The surface this binder covers has two characters: a greasy helix near the start of the target's chain, and a lysine-rich patch of helices and loops farther along. The target is a helix-hairpin-helix domain-containing protein from Colwellia, and the binder is a helical minibinder of 78 residues.

Target sequence: MIKFSKILLVCLTFTFASLSFAESAGGNDPNANVNQVDERIDINHADIKTLSLLKGIGMKKAAAIVKYRNENGKFISVEDLLNVTGIGEQILALNKSKLTI

Starting binder: SDAMRIEIIETLMDLYKKGPGELEKHADEVAIGIFILGANSYSETEQRLAAELKRLYNNGASKKAMTAVAIRFIPALD

The predicted pose of the binder on its target:
């Protein structure tokens, strides 16, 4: 309770203004070669916002993917998504053609 | 940052599981977390609900009124 309130207030004073403008400005596109991209989503590097574009994957499941790879290391295959809470065979099958590692 | 968004999502989900009373108890902090998530969302539903909650927050709405919107937002994160 107190931890949640204190952490959010501190983050908001520094990151809310920066977060709004920095993420809108996008920073540099580290992949300047996005012309003619096949639109595959790299599950080892995509952020929560990008992962939430996948079918059946909202912000909750996208956050779970990022948390899992931060704690357990990079995915070795797209099938390793099955280890993430809330991602089952149906969701994997819906998105498999859109995923890369 | 993804680390901050993960913490907000997990906290909102935890409060949601505990019930509307816990969300209402922390209504202001819940609202701020929802503003952060909604600003960084491709979902029209999340954007609309976050904007509705922001209007309530800015207009001094009751914790109960704000919680009613939060209860609709949090499941939409799925």
């Amino acid at each position: 309770m107190i931890k949640f309130s204190k952490i959010l207030l501190v983050c908001l004073t520094f990151t809310f203004a920066s977060l709004s403008f920095a993420e809108s400005a996008g920073g540099n596109d580290p992949n300047a070669n996005v012309n003619q991209v096949d639109e595959r989503i790299d599950i080892n590097h995509a952020d929560i916002k990008t992962l939430s574009l996948l079918k059946g994957i909202g912000m909750k499941k996208a956050a779970a993917i990022v948390k899992y790879r931060n704690e357990n290391g990079k995915f070795i295959s797209v099938e390793d998504l099955l280890n993430v809470t809330g991602i089952g065979e149906q969701i994997l099958a819906l998105n498999k053609s859109k995923l890369t590692i | 940052s993804d680390a901050m968004r993960i913490e907000i999502i997990e906290t909102l989900m935890d409060l949601y599981k505990k019930g509307p009373g816990e969300l209402e108890k922390h209504a202001d902090e819940v609202a701020i977390g929802i503003f952060i998530l909604g600003a960084n969302s491709y979902s029209e539903t999340e954007q609309r609900l976050a904007a509705e909650l922001k209007r309530l927050y800015n207009n001094g709405a009751s914790k109960k009124a704000m919680t009613a919107v939060a209860i609709r937002f949090i499941p939409a994160l799925d």

Every structure and outcome here is a computer's prediction, with no laboratory measurement behind it. Each mutant edits the binder and is compared with the running best, initially the starting design.

The L37R mutant shows sharply reduced predicted binding. Leu37, in the binder's second helix, rests against the target's Met59, and with arginine there the complex has no reliable arrangement. A charged side chain is probably a poor partner for oily methionine, especially near so many lysines.

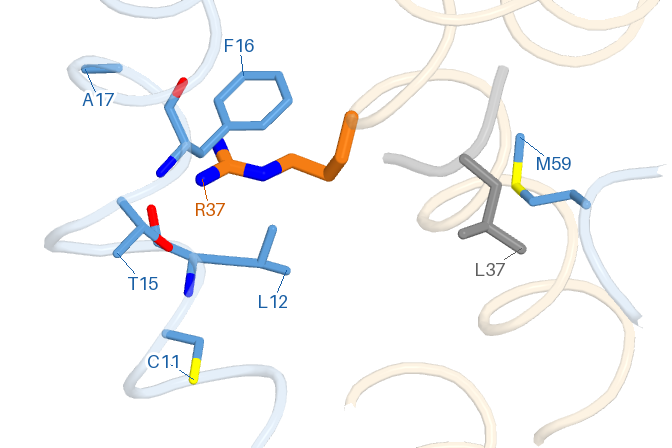
L37R laid onto the earlier pose near the target's Cys11, Leu12 and Met59, with the old side chain gray, the new one orange and target residues blue. In every panel, a dashed line is a polar contact in that particular model; the description keeps to bonds found in a majority of the models.

For M4F, the computed verdict is neutral for binding. Met4, in the first helix, packs against the target's Cys11, which phenylalanine only grazes, and the binder's Ile6 loses contact with the target's Ile48. The ring seems tolerated but offers no advantage, so methionine stays.

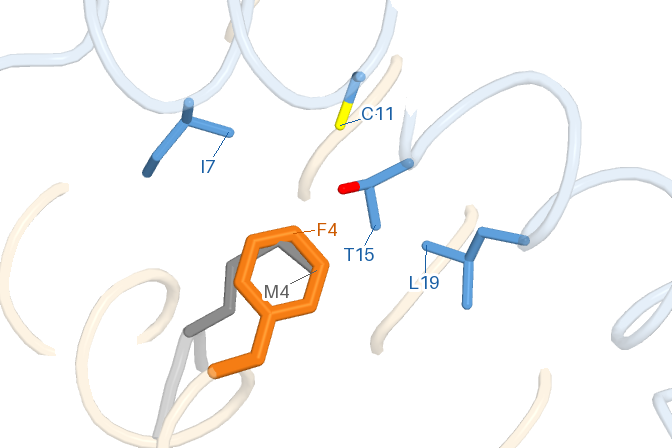
M4F with the target's Ile7, Cys11, Thr15 and Leu19.

It would seem that N40P leaves predicted affinity lower. Asn40, at the end of the second helix, only brushes the target's Lys49 and Met59, yet the mutant has no convincing placement. Proline lacks a backbone hydrogen to donate and may distort the turn into the next loop.

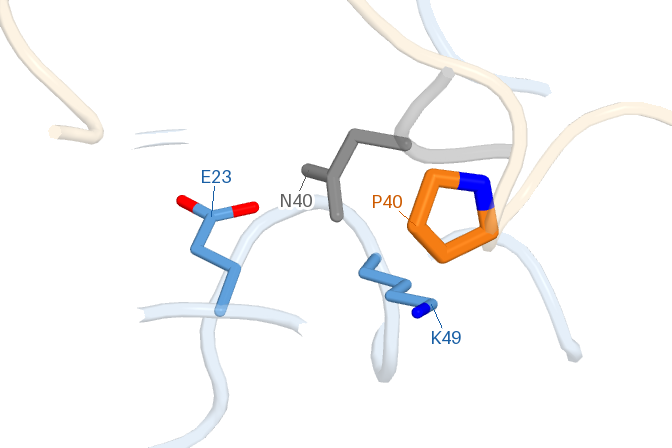
N40P laid onto the earlier pose, with the target's Glu23 and Lys49.

The modelled affinity of I8Y comes out far behind the running best. Ile8, in the first helix, makes only glancing contact with the target's Leu8, and the tyrosine mutant cannot be docked with confidence. So light a contact does not explain so large a loss.

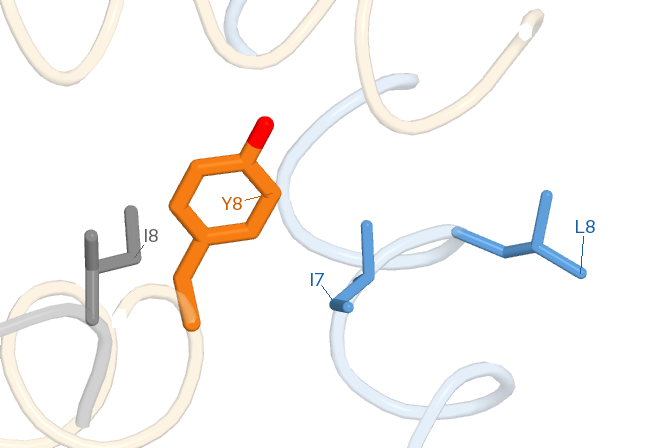
I8Y with the target's Ile7 and Leu8.

For this binder, I8M is predicted to hinder binding, though less severely. The light touch on the target's Leu8 again gives way to an uncertain complex. Methionine is hydrophobic too, so the position may need isoleucine's compact, branched shape, with a bulky ring fitting worse than a flexible chain.

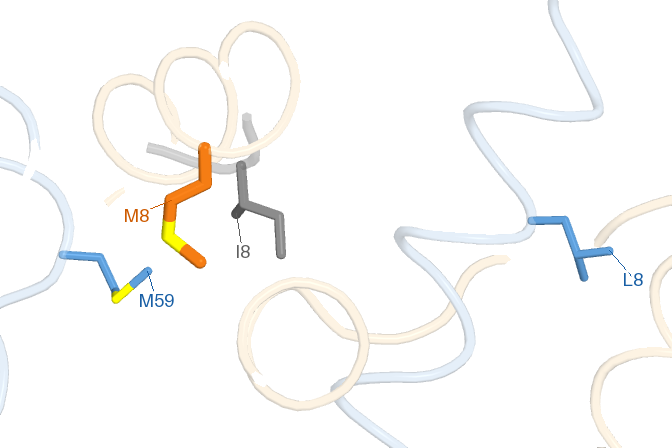
I8M with the target's Leu8 and Met59.

I32P appears highly detrimental to predicted binding. Ile32 lies within the second helix, against the target's Leu12, and proline leaves no dependable binding geometry. It likely kinks the helix as well as removing a useful hydrophobic surface.

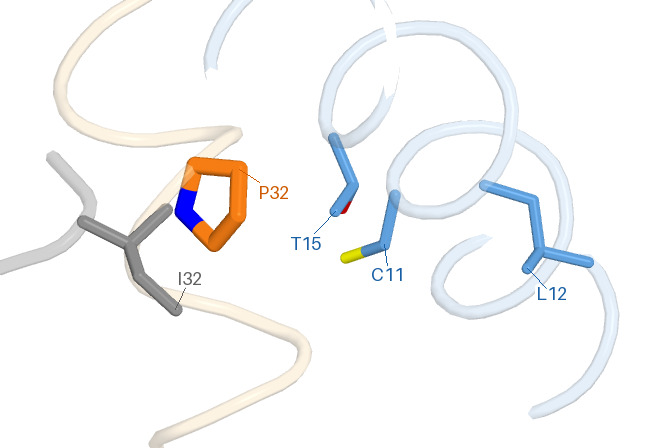
I32P with the target's Cys11, Leu12 and Thr15.

The E29L mutant shows greatly reduced binding in the model. Glu29, also in the second helix, lies against the target's Phe4 and Ser5 and hydrogen-bonds to the serine. Leucine's side chain cannot make that bond, which may be why the mutant finds no clear position on the target.

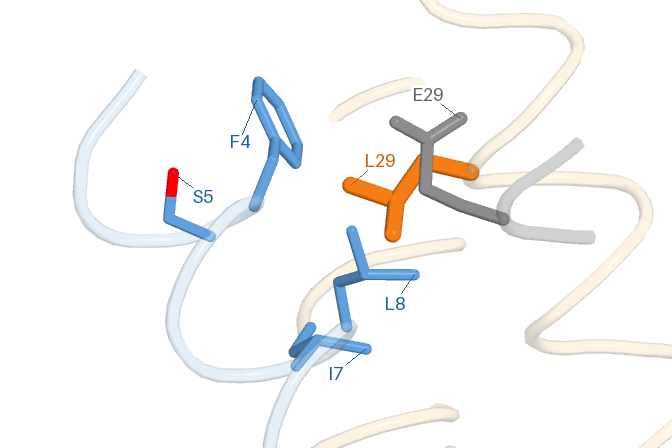
E29L with the target's Phe4, Ser5, Ile7 and Leu8.

The predicted verdict on I32F is neutral, and isoleucine stays. The binder shifts, trading Ile32's packing on the target's Leu12 for a faint contact between phenylalanine and the target's Cys11. That tolerance suggests proline's trouble here lies more with the backbone than with losing a particular contact.

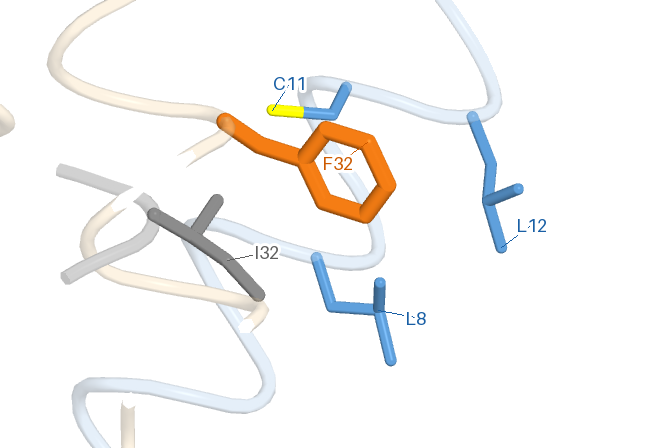
I32F with the target's Leu8, Cys11 and Leu12.

E29Y would seem to lower the computed affinity, though by less than E29L. Glutamate's contacts with the target's Phe4 and Ser5 are replaced by no trustworthy interface. Both substitutions remove a negative charge, and tyrosine's hydroxyl, on a much larger frame, may be only a partial stand-in for a carboxylate.

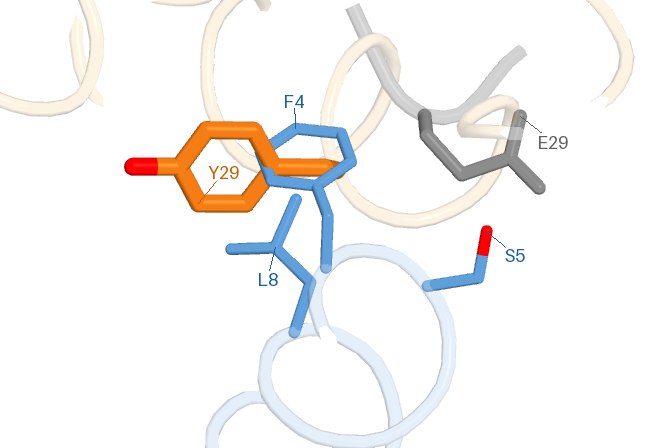
E29Y laid onto the earlier pose, with the target's Phe4, Ser5 and Leu8.

Set against the running best, Y42F comes out behind in predicted affinity. Tyr42, in the loop after the second helix, leans on the target's Lys49 and Leu53, whereas the phenylalanine mutant's placement is doubtful. Only a hydroxyl is removed, so a polar edge may matter, although tyrosine shows no hydrogen bond to the target.

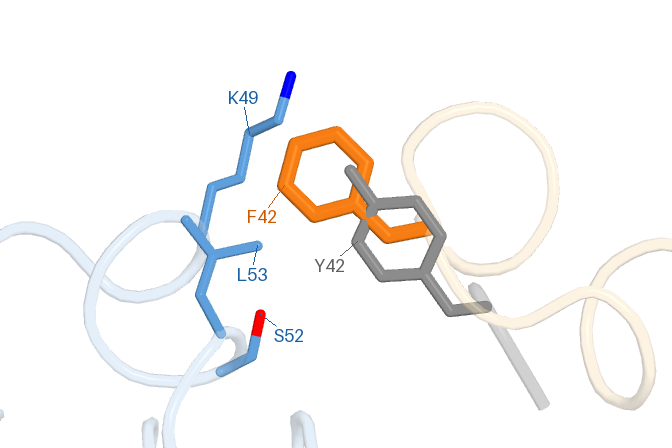
Y42F with the target's Lys49, Ser52 and Leu53.

R5M is predicted to help binding greatly. Arg5, in the first helix, hardly reaches the target's Glu23 and Ile48, while methionine packs properly against Ile48. A flexible, uncharged chain plausibly suits that hydrophobic spot better, and it removes a positive charge from a binder facing many lysines. This mutant becomes the running best.

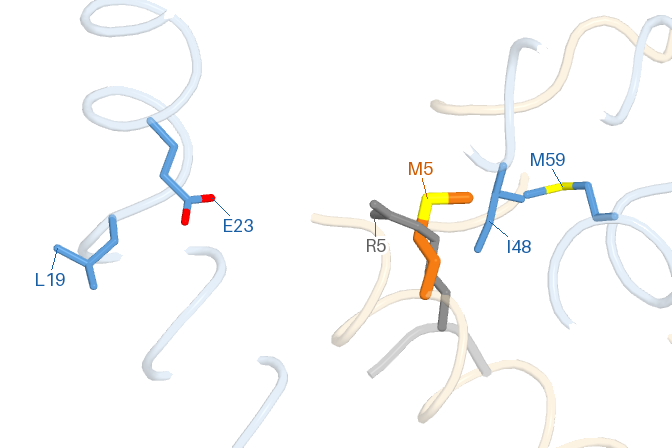
R5M with the target's Leu19, Glu23, Ile48 and Met59.

R72E appears inconsequential for modelled binding. Neither arginine nor glutamate at this fourth-helix position keeps a lasting contact with the target. The binder's Asp78 gains a hydrogen bond to the backbone of the target's Gly58 and packs against Lys61, but with no net benefit, and the edit is dropped.

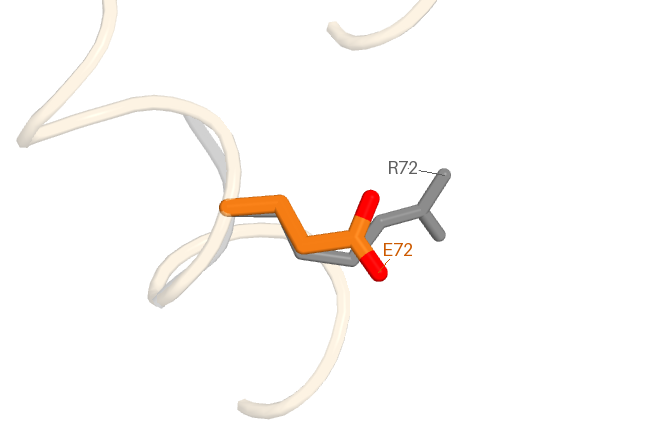
R72E, with no target residue close enough to draw.

The R55E mutant shows essentially unchanged predicted binding. This third-helix position has no steady partner on the target before or after, so the charge reversal is probably too remote to matter. Arginine stays.

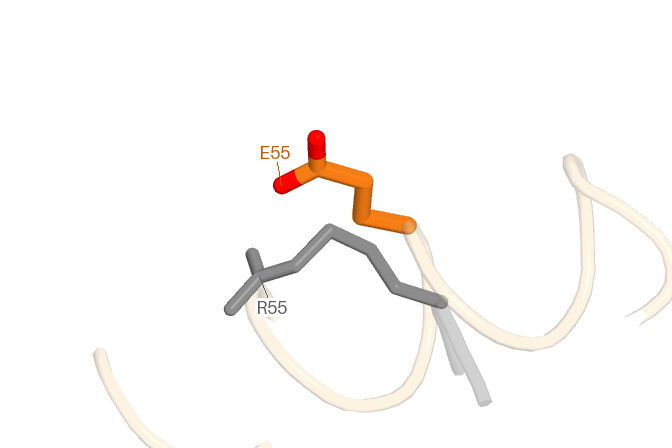
R55E, with no target residue near enough to show.

E46D earns a neutral verdict in the prediction. Glu46, in the third helix, just skims the target's Met59, and the shorter aspartate does the same with the same charge. A new contact between the binder's Thr11 and the target's Lys6 makes no evident difference, and the edit is not kept.

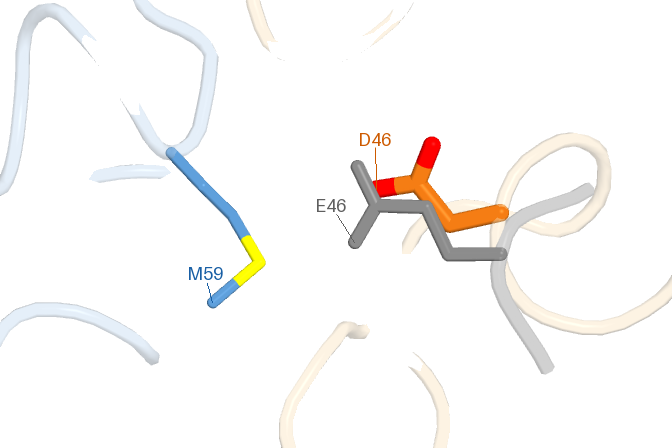
E46D with the target's Met59.

It would seem that P75E leaves predicted affinity much higher. Neither residue at this fourth-helix position holds a contact with the target, but the interface rearranges. The binder's Leu77 gives up its packing on the target's Met59 and its backbone hydrogen bonds to Met59 and Lys60. It now packs on Lys60, as does the binder's Ile9, while the binder's Ser41 meets Met59.

The effect is presumably indirect: removing proline may let the tail settle differently, and the added negative charge may suit the target's lysines. This mutant cannot separate the two. P75E joins R5M in the running best.

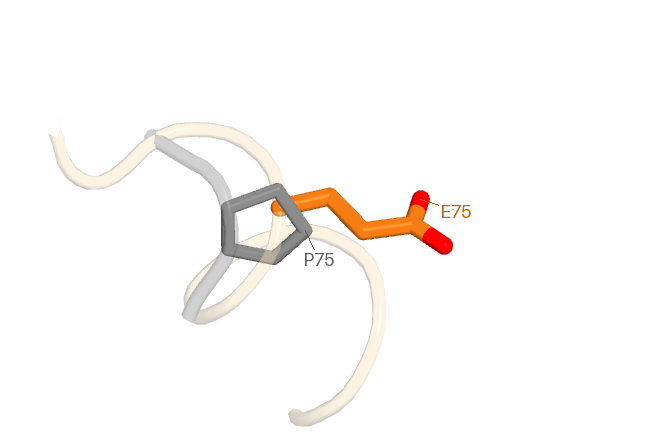
P75E, with no target residue within drawing range.

The computed affinity of Y42W comes out even with the running best, so tyrosine stays. Tryptophan keeps the packing on the target's Lys49 and Leu53, reaches Ser52 and hydrogen-bonds to the Lys49 backbone, but the binder's Asn40 loses its contact with Lys49. Tyrosine and tryptophan both carry a polar group that phenylalanine lacks, which may explain why either serves.

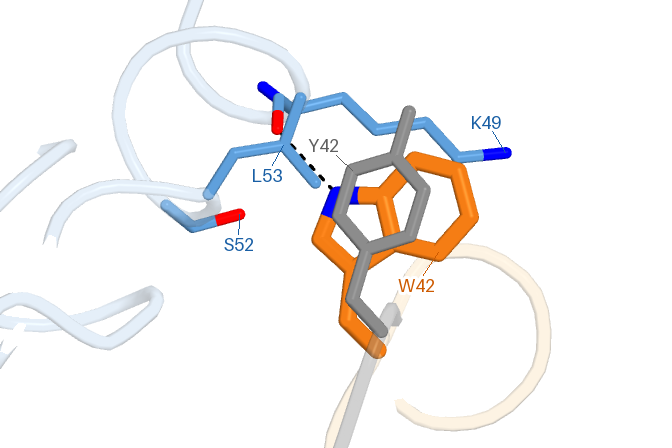
Y42W with the target's Lys49, Ser52 and Leu53.

For this binder, K54R is binding-neutral in the model. Both side chains are positive, and neither engages the target steadily from the third helix. The binder's Glu7 and Asn40 lose their packing on the target's Lys6 and Lys49, respectively, at no apparent cost. The edit is not carried forward.

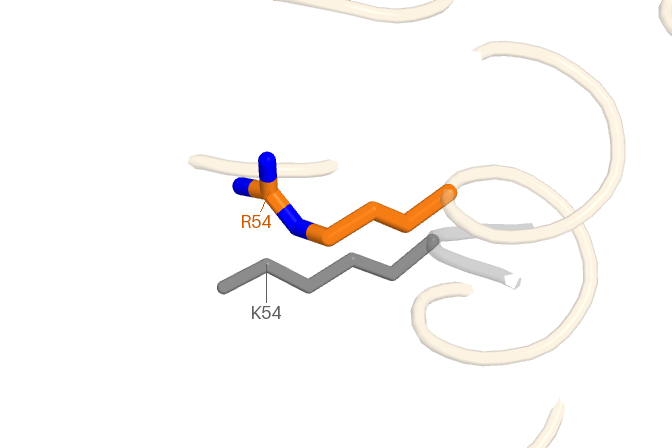
K54R, with no target residue close enough to appear.

The best design overall carries R5M and P75E. Its interface is confidently modelled, and it is predicted to bind far better than the starting design.

Final binder: SDAMMIEIIETLMDLYKKGPGELEKHADEVAIGIFILGANSYSETEQRLAAELKRLYNNGASKKAMTAVAIRFIEALD

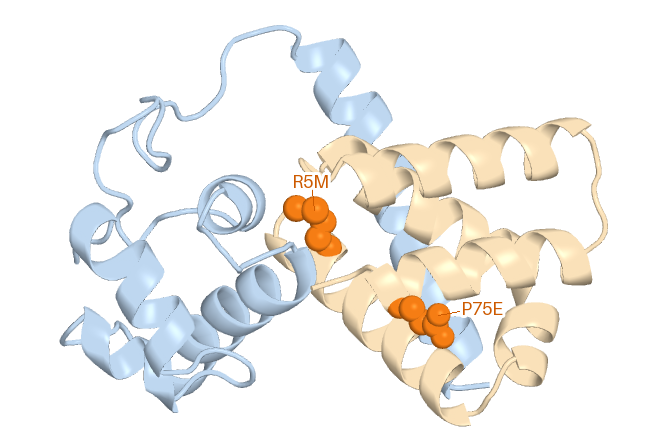
The whole final complex, with the target pale blue, the binder pale orange and the side chains changed by R5M and P75E as orange spheres.

The predictions favor hydrophobic side chains at the heart of this interface. The binder's Met5 and Ile6 cover the target's Ile48, with Ile6 also reaching Ala63, Val66 and Lys67, while the binder's Ile9 and Leu37 meet Met59. Along the target's greasy helix, the binder's Met4 and Ile8 rest on Val10, and its Ile32 on Cys11. Positions 4 and 32 tolerate phenylalanine, but position 8 does best with isoleucine among the residues tried. Position 42 favors an aromatic ring with a polar group, lying against the target's Lys49 and Leu53.

Around that core, acidic residues answer the target's lysines. The binder's Glu10, Asp14 and Asp78 form salt bridges with Lys67, Lys3 and Lys61, respectively, and Asp78 also bonds backbone to backbone with the stretch from Gly58 to Lys61, though none of these positions is tested directly. Glutamate is favored at binder position 75 and at position 29, although in the final model Glu29 packs on the target's Ile7 and no longer bonds to Ser5.

The things to avoid, by these predictions, are arginine at binder positions 5 and 37, facing the target's Ile48 and Met59, and proline at positions 32, 40 and 75. Negative charge alone is no recipe, since adding it away from the interface at position 55 or 72 leaves predicted binding about where it was.